# Antibody substitutions at the surface of a fungal LYR protein

This site on a Complex 1 LYR protein domain-containing protein from Agaricomycetes mixes nonpolar and aromatic side chains with charged and polar ones, across both helices and loops. An antibody Fv has to cover the oily surface while compensating any polar groups it takes out of water. All structures and outcomes here are computed, not measured.

Target sequence: MSGRHSGLQREVLSLYRRALRMVNSKPEPARPKFLLYVRHAFRTQATAVSPRNISAIEHILRRGRRQLEMYEDSKVRDCWVSKEMLQWGVHNPGRRNKHQPPAEIPS

Starting Fv: VH: EVQLVESGGGLVQPGGSLRLSCAASGFTYSPVEIHWVRQAPGKGLEWVARIFVITGITRYADSVKGRFTISADTSKNTAYLQMNSLRAEDTAVYYCSRHVLPLFSTVVVWGQGTLVTVSS VL: DIQMTQSPSSLSASVGDRVTITCRASQDIDYDLAWYQQKPGKAPKLLIYSAFILYSGVPSRFSGSRSGTDFTLTISSLQPEDFATYYCQQDYSPPLTFGQGTKVEIK

Predicted complex (target, then binder):
Amino acid sequence: MSGRHSGLQREVLSLYRRALRMVNSKPEPARPKFLLYVRHAFRTQATAVSPRNISAIEHILRRGRRQLEMYEDSKVRDCWVSKEMLQWGVHNPGRRNKHQPPAEIPS
Amino acid sequence: EVQLVESGGGLVQPGGSLRLSCAASGFTYSPVEIHWVRQAPGKGLEWVARIFVITGITRYADSVKGRFTISADTSKNTAYLQMNSLRAEDTAVYYCSRHVLPLFSTVVVWGQGTLVTVSS
Amino acid sequence: DIQMTQSPSSLSASVGDRVTITCRASQDIDYDLAWYQQKPGKAPKLLIYSAFILYSGVPSRFSGSRSGTDFTLTISSLQPEDFATYYCQQDYSPPLTFGQGTKVEIK
């Protein structure tokens, strides 16, 4: 329960910070969509999985890193958000967004 | 939501060619794969081809290599399957599917399919 | 090419039954396996991805598991809308092969 569990948590936090840097690299009009994508992923997908199988969690993190590398490509300039993600965003407004344009502006 | 509409199916003679289209109503430049999957009458699903839209990297099933070409035009939100040297065994309903790759998950949308019949 | 051997090819079951469908990969494919449901005249619907992750909107009676190269789809209590054909597909390495399918019929 000790070292391995906290190591995975640190990996999740490190990946989250990298994903936020990816958001800030995107064209300003698209950043709200990318931020919603990232927040939804880390709040509903990465942290909602509580399997007893550590190797499955490690697979999810490997997959997440590969996917983030694709998003970091400068040719990726926009993304699509589903109605489910939009509704989730309404009920889960951003917090501590002082360093995050444009989620900071309307709040 | 994104909706996919296939078109271009029809009757064609062996050795002929046909181009299928897969148009999206709300396409984006996010990391997206487009797949073609076919199903012969009364048979199972067969994966045909994939394109990773951003890089243009393509992969094909062995049964279609050298005869089929998948492509995408992001300005038109449309993917294509160019089918050459058609054979009777290519007769199938052809589905396109769009796989958006959000972190830790996936979003998959399928079209309704378009019928290709290869018969003399 | 990776072969996906699905069993059984068909089964008959009653509403409320537990149904188990298996899929065996010819080599290690990690957790890179999807389960699809298809009804006549309709496109396939994704049920499970990464072997065990439930796709959004899919009822919780569906679940997936992995043991080595053996993968299982389970329907804990079969409902009338679950009579369909089910396919596994590996997403590890192209060509992204499907199993031959399992038809679930009303007993």

Numbering is sequential along each chain, not by an antibody scheme. Binder residues are marked heavy or light, and unmarked residues are the target's. Each mutant is built on and compared with the incumbent, the best design so far.

Mutant 1. Isoleucine in place of heavy Ser30 comes out ahead in the prediction and becomes the incumbent. Serine touches only Cys79, whereas isoleucine also reaches Asp78. Heavy Tyr29 gains backbone hydrogen bonds with Arg77 and Asp78, though heavy Pro31 leaves Met70. The larger side chain may help settle the two loops together.

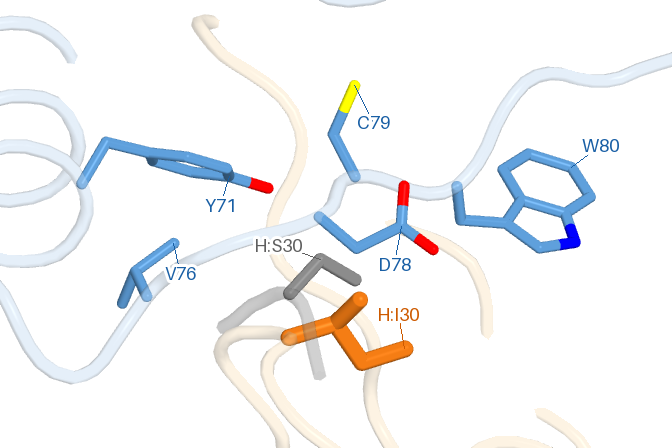
Isoleucine (orange) in place of heavy Ser30 (gray), with target Asp78, Cys79 and Trp80 in blue. In every panel, a dashed line is a polar contact in that particular model; the description keeps to bonds found in a majority of the models.

Mutant 2. Leucine in place of heavy Ile54 comes out level and is not kept. Isoleucine rests against Lys75 and Val76, while leucine only grazes them, which suggests that this contact contributes little.

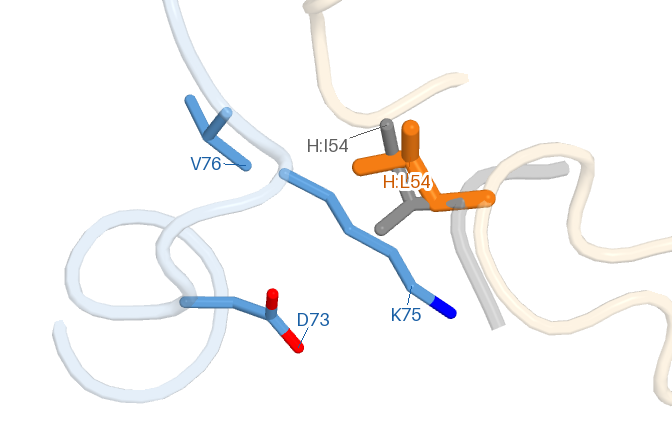
Leucine in place of heavy Ile54, beside Asp73, Lys75 and Val76.

Mutant 3. With tryptophan in place of heavy Ile54, the prediction is about unchanged and the incumbent stays. Despite its size, the ring merely skims Lys75 and Val76. Heavy Tyr29 loses its bonds to Arg77 and Asp78 at no evident cost, so those bonds may not explain the first mutant's gain.

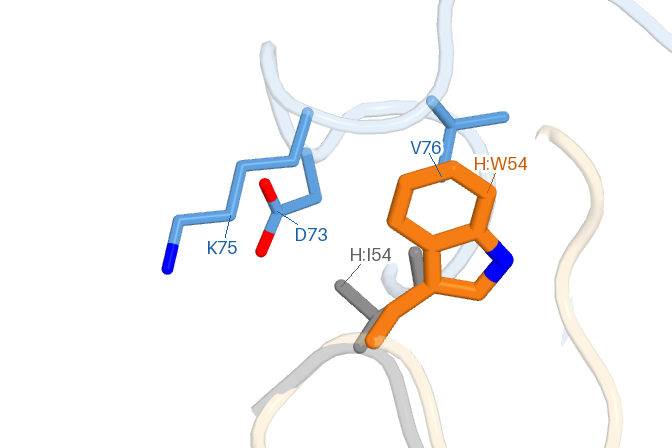
Tryptophan in place of heavy Ile54, beside Asp73, Lys75 and Val76.

Mutant 4. Serine in place of heavy Phe104 comes out behind in the prediction. The phenyl ring sits in a helical pocket lined by Leu15, Ala41, Phe42, Gln45, Ile60 and Gly64. Serine reaches only Ala41 and Gln45, and its new hydrogen bonds to them apparently cannot replace the buried nonpolar surface.

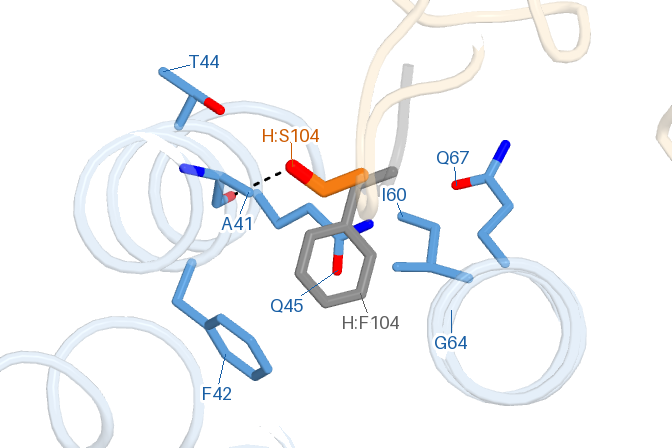
Serine in place of heavy Phe104, among Ala41, Phe42, Gln45 and Ile60.

Mutant 5. Alanine in place of heavy Tyr29, methionine in place of heavy Pro31 and glycine in place of heavy Leu103 together come out far behind. In the incumbent, the tyrosine lies against Arg77, the proline against Tyr71 and Val76, and the leucine against Tyr37, Ala41, Gln67 and Leu68. The mutant cannot be placed reliably on the target, so its contacts are unknown, and no single substitution can be blamed.

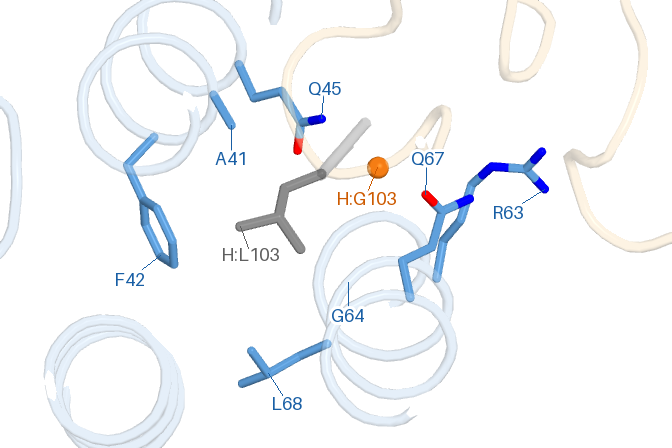
Glycine in place of heavy Leu103, with Ala41, Gln67 and Leu68.

Mutant 6. Arginine in place of heavy Ser105 ties with the incumbent and is set aside. Both residues hydrogen-bond to Arg63 and Gln67 through their backbone, which probably explains why such different side chains fare alike.

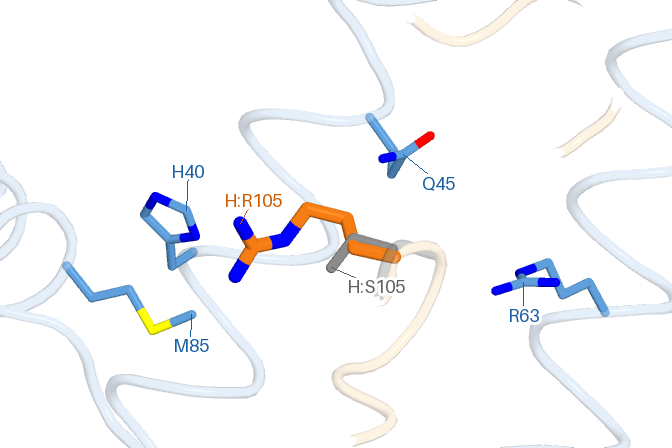
Arginine in place of heavy Ser105, near His40, Gln45 and Arg63.

Mutant 7. Aspartate in place of heavy Tyr29, arginine in place of heavy Ile30 and glycine in place of heavy Phe52 come out level and are not adopted. Aspartate preserves the backbone bonds to Arg77 and Asp78. Arginine forms a salt bridge with Asp78 but gives up Cys79 and approaches the like charge of Lys33, while glycine forfeits the ring's contact with Met70. Gains and losses may cancel.

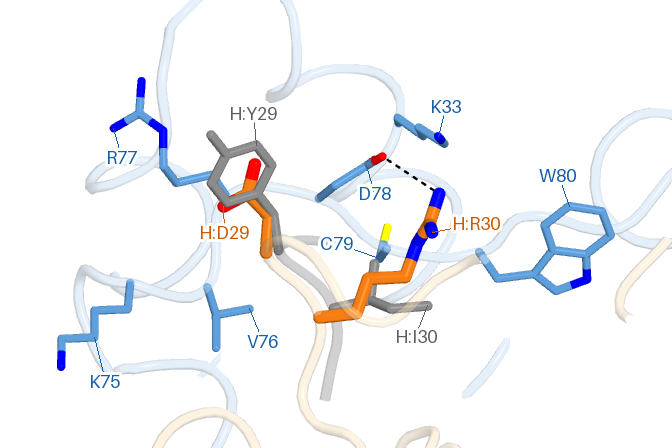
Aspartate in place of heavy Tyr29 and arginine in place of heavy Ile30, near Lys33, Arg77 and Asp78.

Mutant 8. Asparagine in place of light Asp32, tyrosine in place of light Phe52 and valine in place of light Ile53 leave the prediction about even, so the incumbent stands. Asparagine turns a faint contact with His59 into a hydrogen bond as light Ser50 loses its own. Valine picks up Val49 as tyrosine lets it go. Contacts seem mostly to change hands.

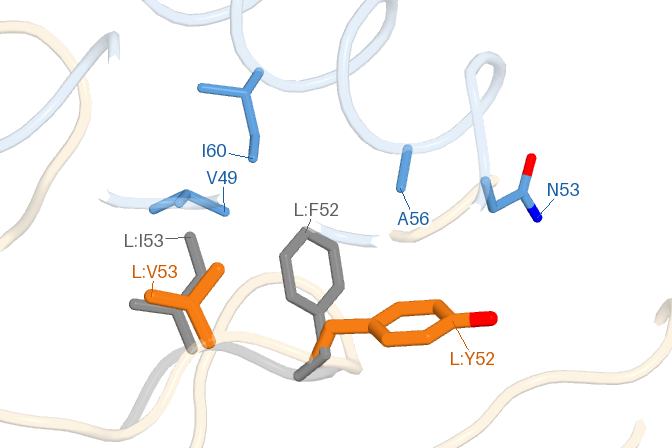
Tyrosine in place of light Phe52 and valine in place of light Ile53, near Val49, Ala56 and Ile60.

Mutant 9. Serine in place of light Asp32 comes out even and is not retained. Aspartate only brushes His59 and Arg66, and serine only His59, so there appears to be little to lose.

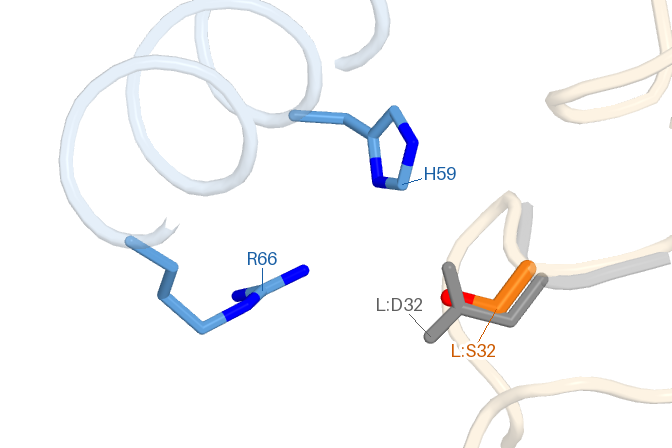
Serine in place of light Asp32, near His59 and Arg66.

Mutant 10. With asparagine in place of heavy Leu103, the design comes out behind. Packing against Tyr37 survives, but that against Ala41, Gln67 and Leu68 goes, as do the backbone bonds of heavy Ser105. A new salt bridge from light Asp32 to Arg63 does not make up the difference. Asparagine is close to leucine in shape, so its polarity is the likely problem.

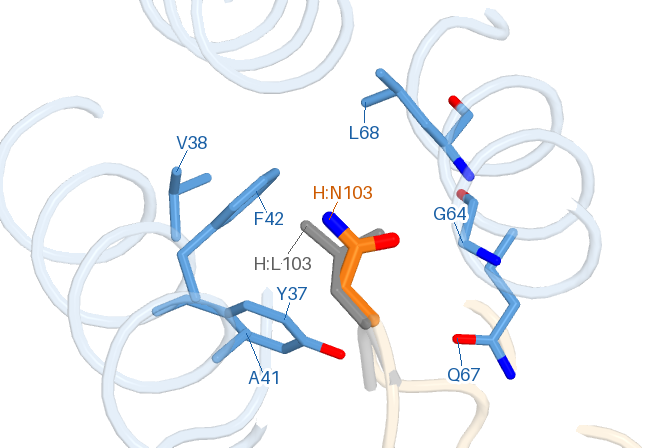
Asparagine in place of heavy Leu103, among Tyr37, Ala41, Gln67 and Leu68.

Mutant 11. Isoleucine in place of heavy Pro102, glycine in place of heavy Phe104 and tryptophan in place of light Phe52 come out behind in the prediction. Isoleucine adds contacts with Trp80 and Met85, and tryptophan adds Ile60. Glycine keeps the backbone bond to Gln67 but has no side chain for the pocket, a loss that plausibly outweighs those additions.

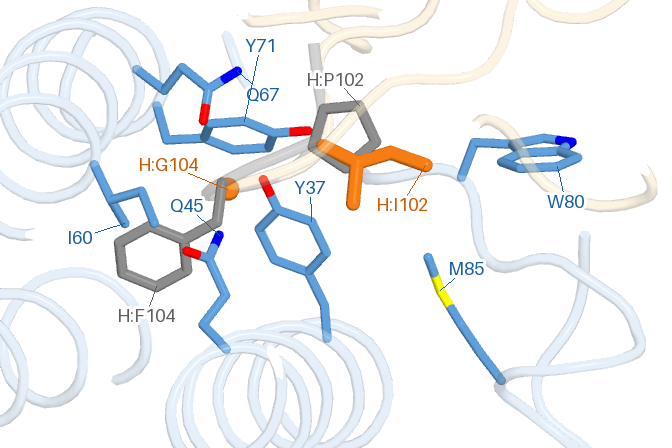
Glycine in place of heavy Phe104 and isoleucine in place of heavy Pro102, with Tyr37, Ile60 and Trp80.

Mutant 12. Combining lysine in place of heavy Ile30, aspartate in place of heavy Ile54 and leucine in place of heavy Phe104 puts the design far behind. Lysine trades packing against Asp78 and Cys79 for a backbone bond to Trp80, aspartate hardly reaches Val76, and heavy Tyr29 separates from Arg77 and Asp78. Of the pocket lining, leucine meets only Phe42 and Gln45. Disturbing loop and pocket together may explain the large drop.

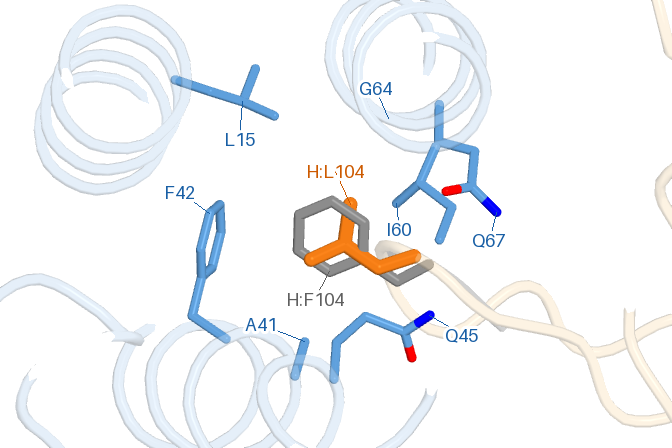
Leucine in place of heavy Phe104, with Leu15, Phe42, Gln45 and Ile60.

Mutant 13. Tryptophan in place of heavy Phe104, isoleucine in place of heavy Ser105 and phenylalanine in place of light Tyr31 come out behind. Tryptophan retains the pocket contacts and adds a hydrogen bond to the Ile60 backbone. However, isoleucine loses serine's backbone bonds to Arg63 and Gln67, and phenylalanine loses tyrosine's bond to Ser55. Either these losses or crowding in the pocket could be responsible.

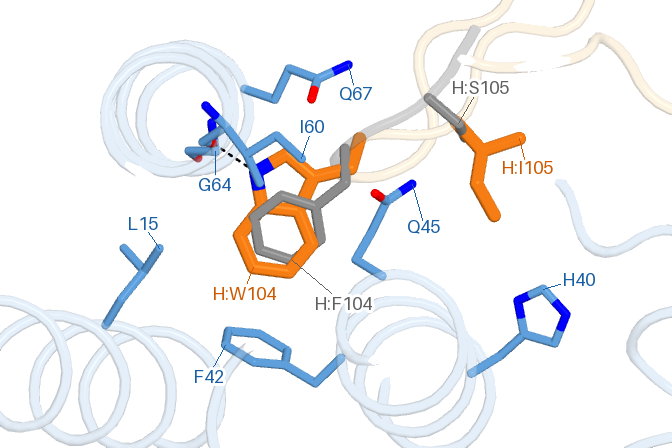
Tryptophan in place of heavy Phe104 and isoleucine in place of heavy Ser105, with Phe42, Ile60 and Gln67.

Mutant 14. Leucine in place of heavy Pro102 comes out ahead in the prediction and is carried forward. It keeps proline's contact with Tyr37 and backbone bond to Gln67, and extends to Trp80. Covering that aromatic surface seems to outweigh the hydrogen bonds lost from heavy Phe104 and heavy Ser105 to Gln67, and from light Tyr31 to Ser55.

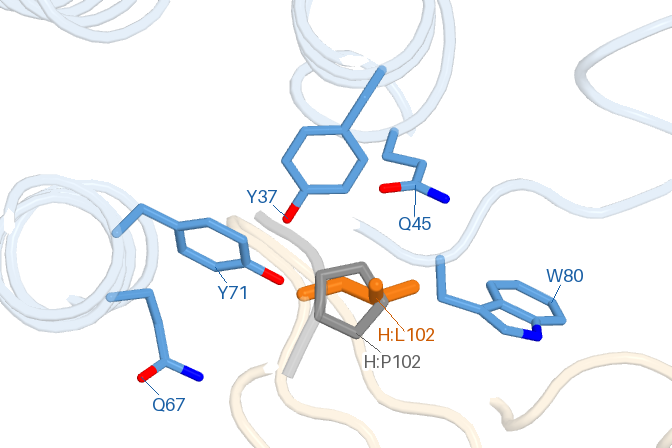
Leucine in place of heavy Pro102, with Tyr37, Gln67 and Trp80.

Mutant 15. Tyrosine in place of heavy Phe104 comes out behind the incumbent. The ring keeps its neighbours except Ala46, which phenylalanine now also touches, so the contacts explain little. A likely cost is burying a hydroxyl without a hydrogen-bond partner.

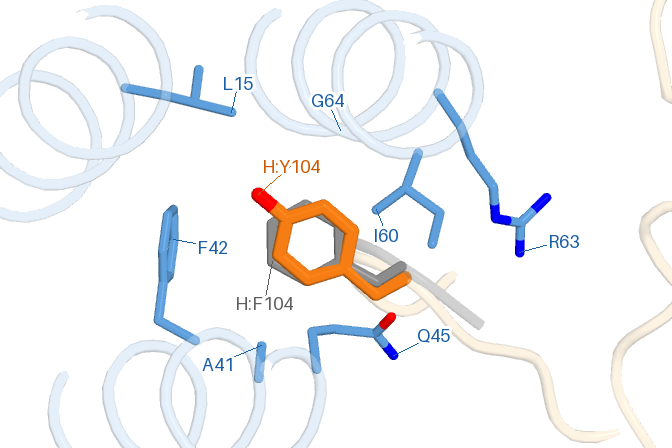
Tyrosine in place of heavy Phe104, among Leu15, Ala41, Phe42 and Ile60.

Mutant 16. With histidine in place of heavy Leu101, leucine in place of heavy Phe104 and tryptophan in place of light Tyr31, the design comes out behind. Histidine preserves the contacts with Met70 and Tyr71, and tryptophan adds Ala56 and a bond to Ser55. The new leucine packs only against Phe42, and heavy Val100 and heavy Leu102 leave Trp80. An underfilled pocket is a plausible cause, though it is not tested alone.

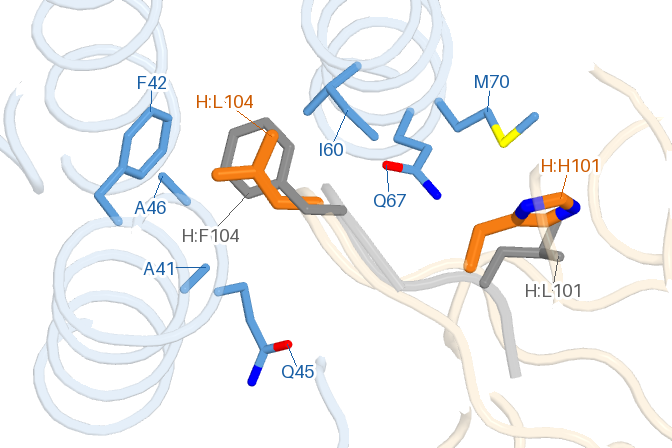
Leucine in place of heavy Phe104 and histidine in place of heavy Leu101, with Phe42, Gln67 and Met70.

Mutant 17. Threonine in place of heavy Ile30 comes out behind in the prediction. Both touch Asp78 and Cys79, so the contacts do not account for the difference. Threonine has similar branching but may offer too little nonpolar surface.

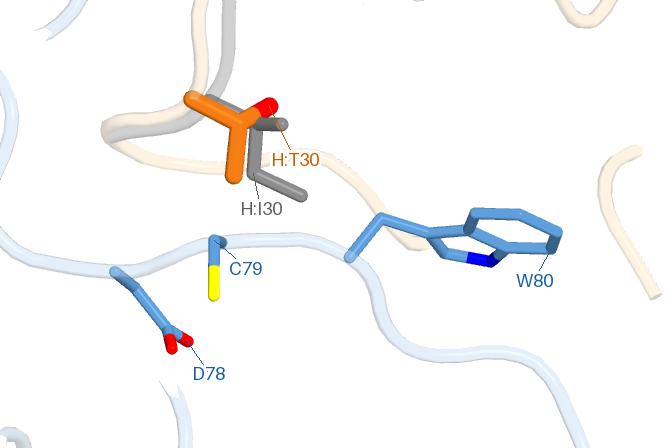
Threonine in place of heavy Ile30, beside Asp78, Cys79 and Trp80.

Mutant 18. Isoleucine in place of heavy Val100, valine in place of heavy Thr106 and leucine in place of light Phe52 come out ahead, and all are kept. Isoleucine maintains the contact with Trp80, and valine grazes Arg63 where threonine has no steady partner. Leucine gives up the ring's packing against Val49, Ala56, His59 and Ile60, while light Tyr31 gains hydrogen bonds to Asn53 and Ser55. The neighbouring light loop may seat better, but no one substitution can be credited.

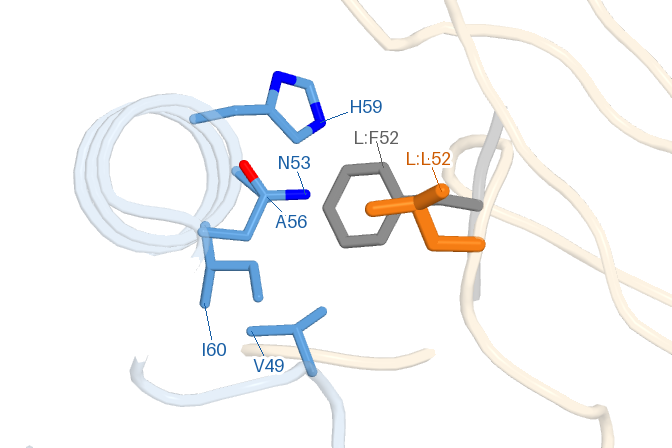
Leucine in place of light Phe52, near Val49, Asn53, Ala56 and His59.

Mutant 18 is the best design overall and comes out far ahead of the start in the prediction, with a confidently modelled interface. It carries heavy Ile30, heavy Ile100, heavy Leu102, heavy Val106 and light Leu52.

Final Fv: VH: EVQLVESGGGLVQPGGSLRLSCAASGFTYIPVEIHWVRQAPGKGLEWVARIFVITGITRYADSVKGRFTISADTSKNTAYLQMNSLRAEDTAVYYCSRHILLLFSVVVVWGQGTLVTVSS VL: DIQMTQSPSSLSASVGDRVTITCRASQDIDYDLAWYQQKPGKAPKLLIYSALILYSGVPSRFSGSRSGTDFTLTISSLQPEDFATYYCQQDYSPPLTFGQGTKVEIK

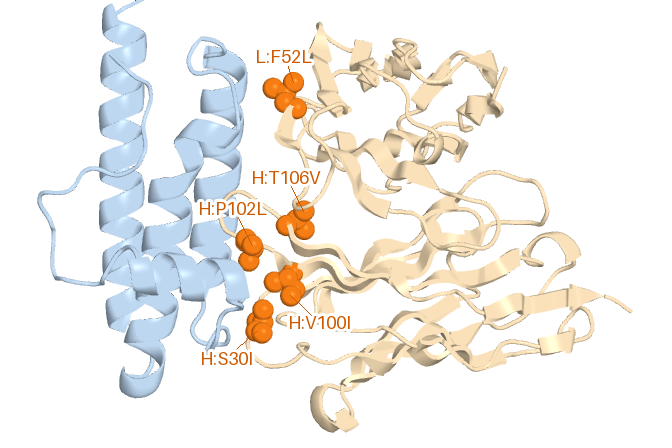
The final complex, with the target pale blue, the binder pale orange and the substituted side chains as orange spheres.

The predictions favor a binder centred on a nonpolar third heavy-chain loop. Heavy 104 does best as phenylalanine in the helical pocket: serine and tyrosine each fall behind, as does every combination with glycine, leucine or tryptophan there. Leucine suits heavy 103, against Tyr37, Ala41 and Leu68, and heavy 102, where it spans Tyr37 and Trp80. At heavy 30, isoleucine is favored over small polar residues against Asp78 and Cys79.

Around this core, the best model pairs light Asp30 with His59 and Arg62, and light Tyr31 with Asn53 and Ser55. Heavy 29 and heavy 105 bond through the backbone and accept the substitutions that preserve those bonds, while heavy 54 and light 32 tolerate the single substitutions tried. The predictions argue against shrinking or adding polarity to heavy 103 and heavy 104, and against relying on extra peripheral contacts to offset a poorly filled pocket.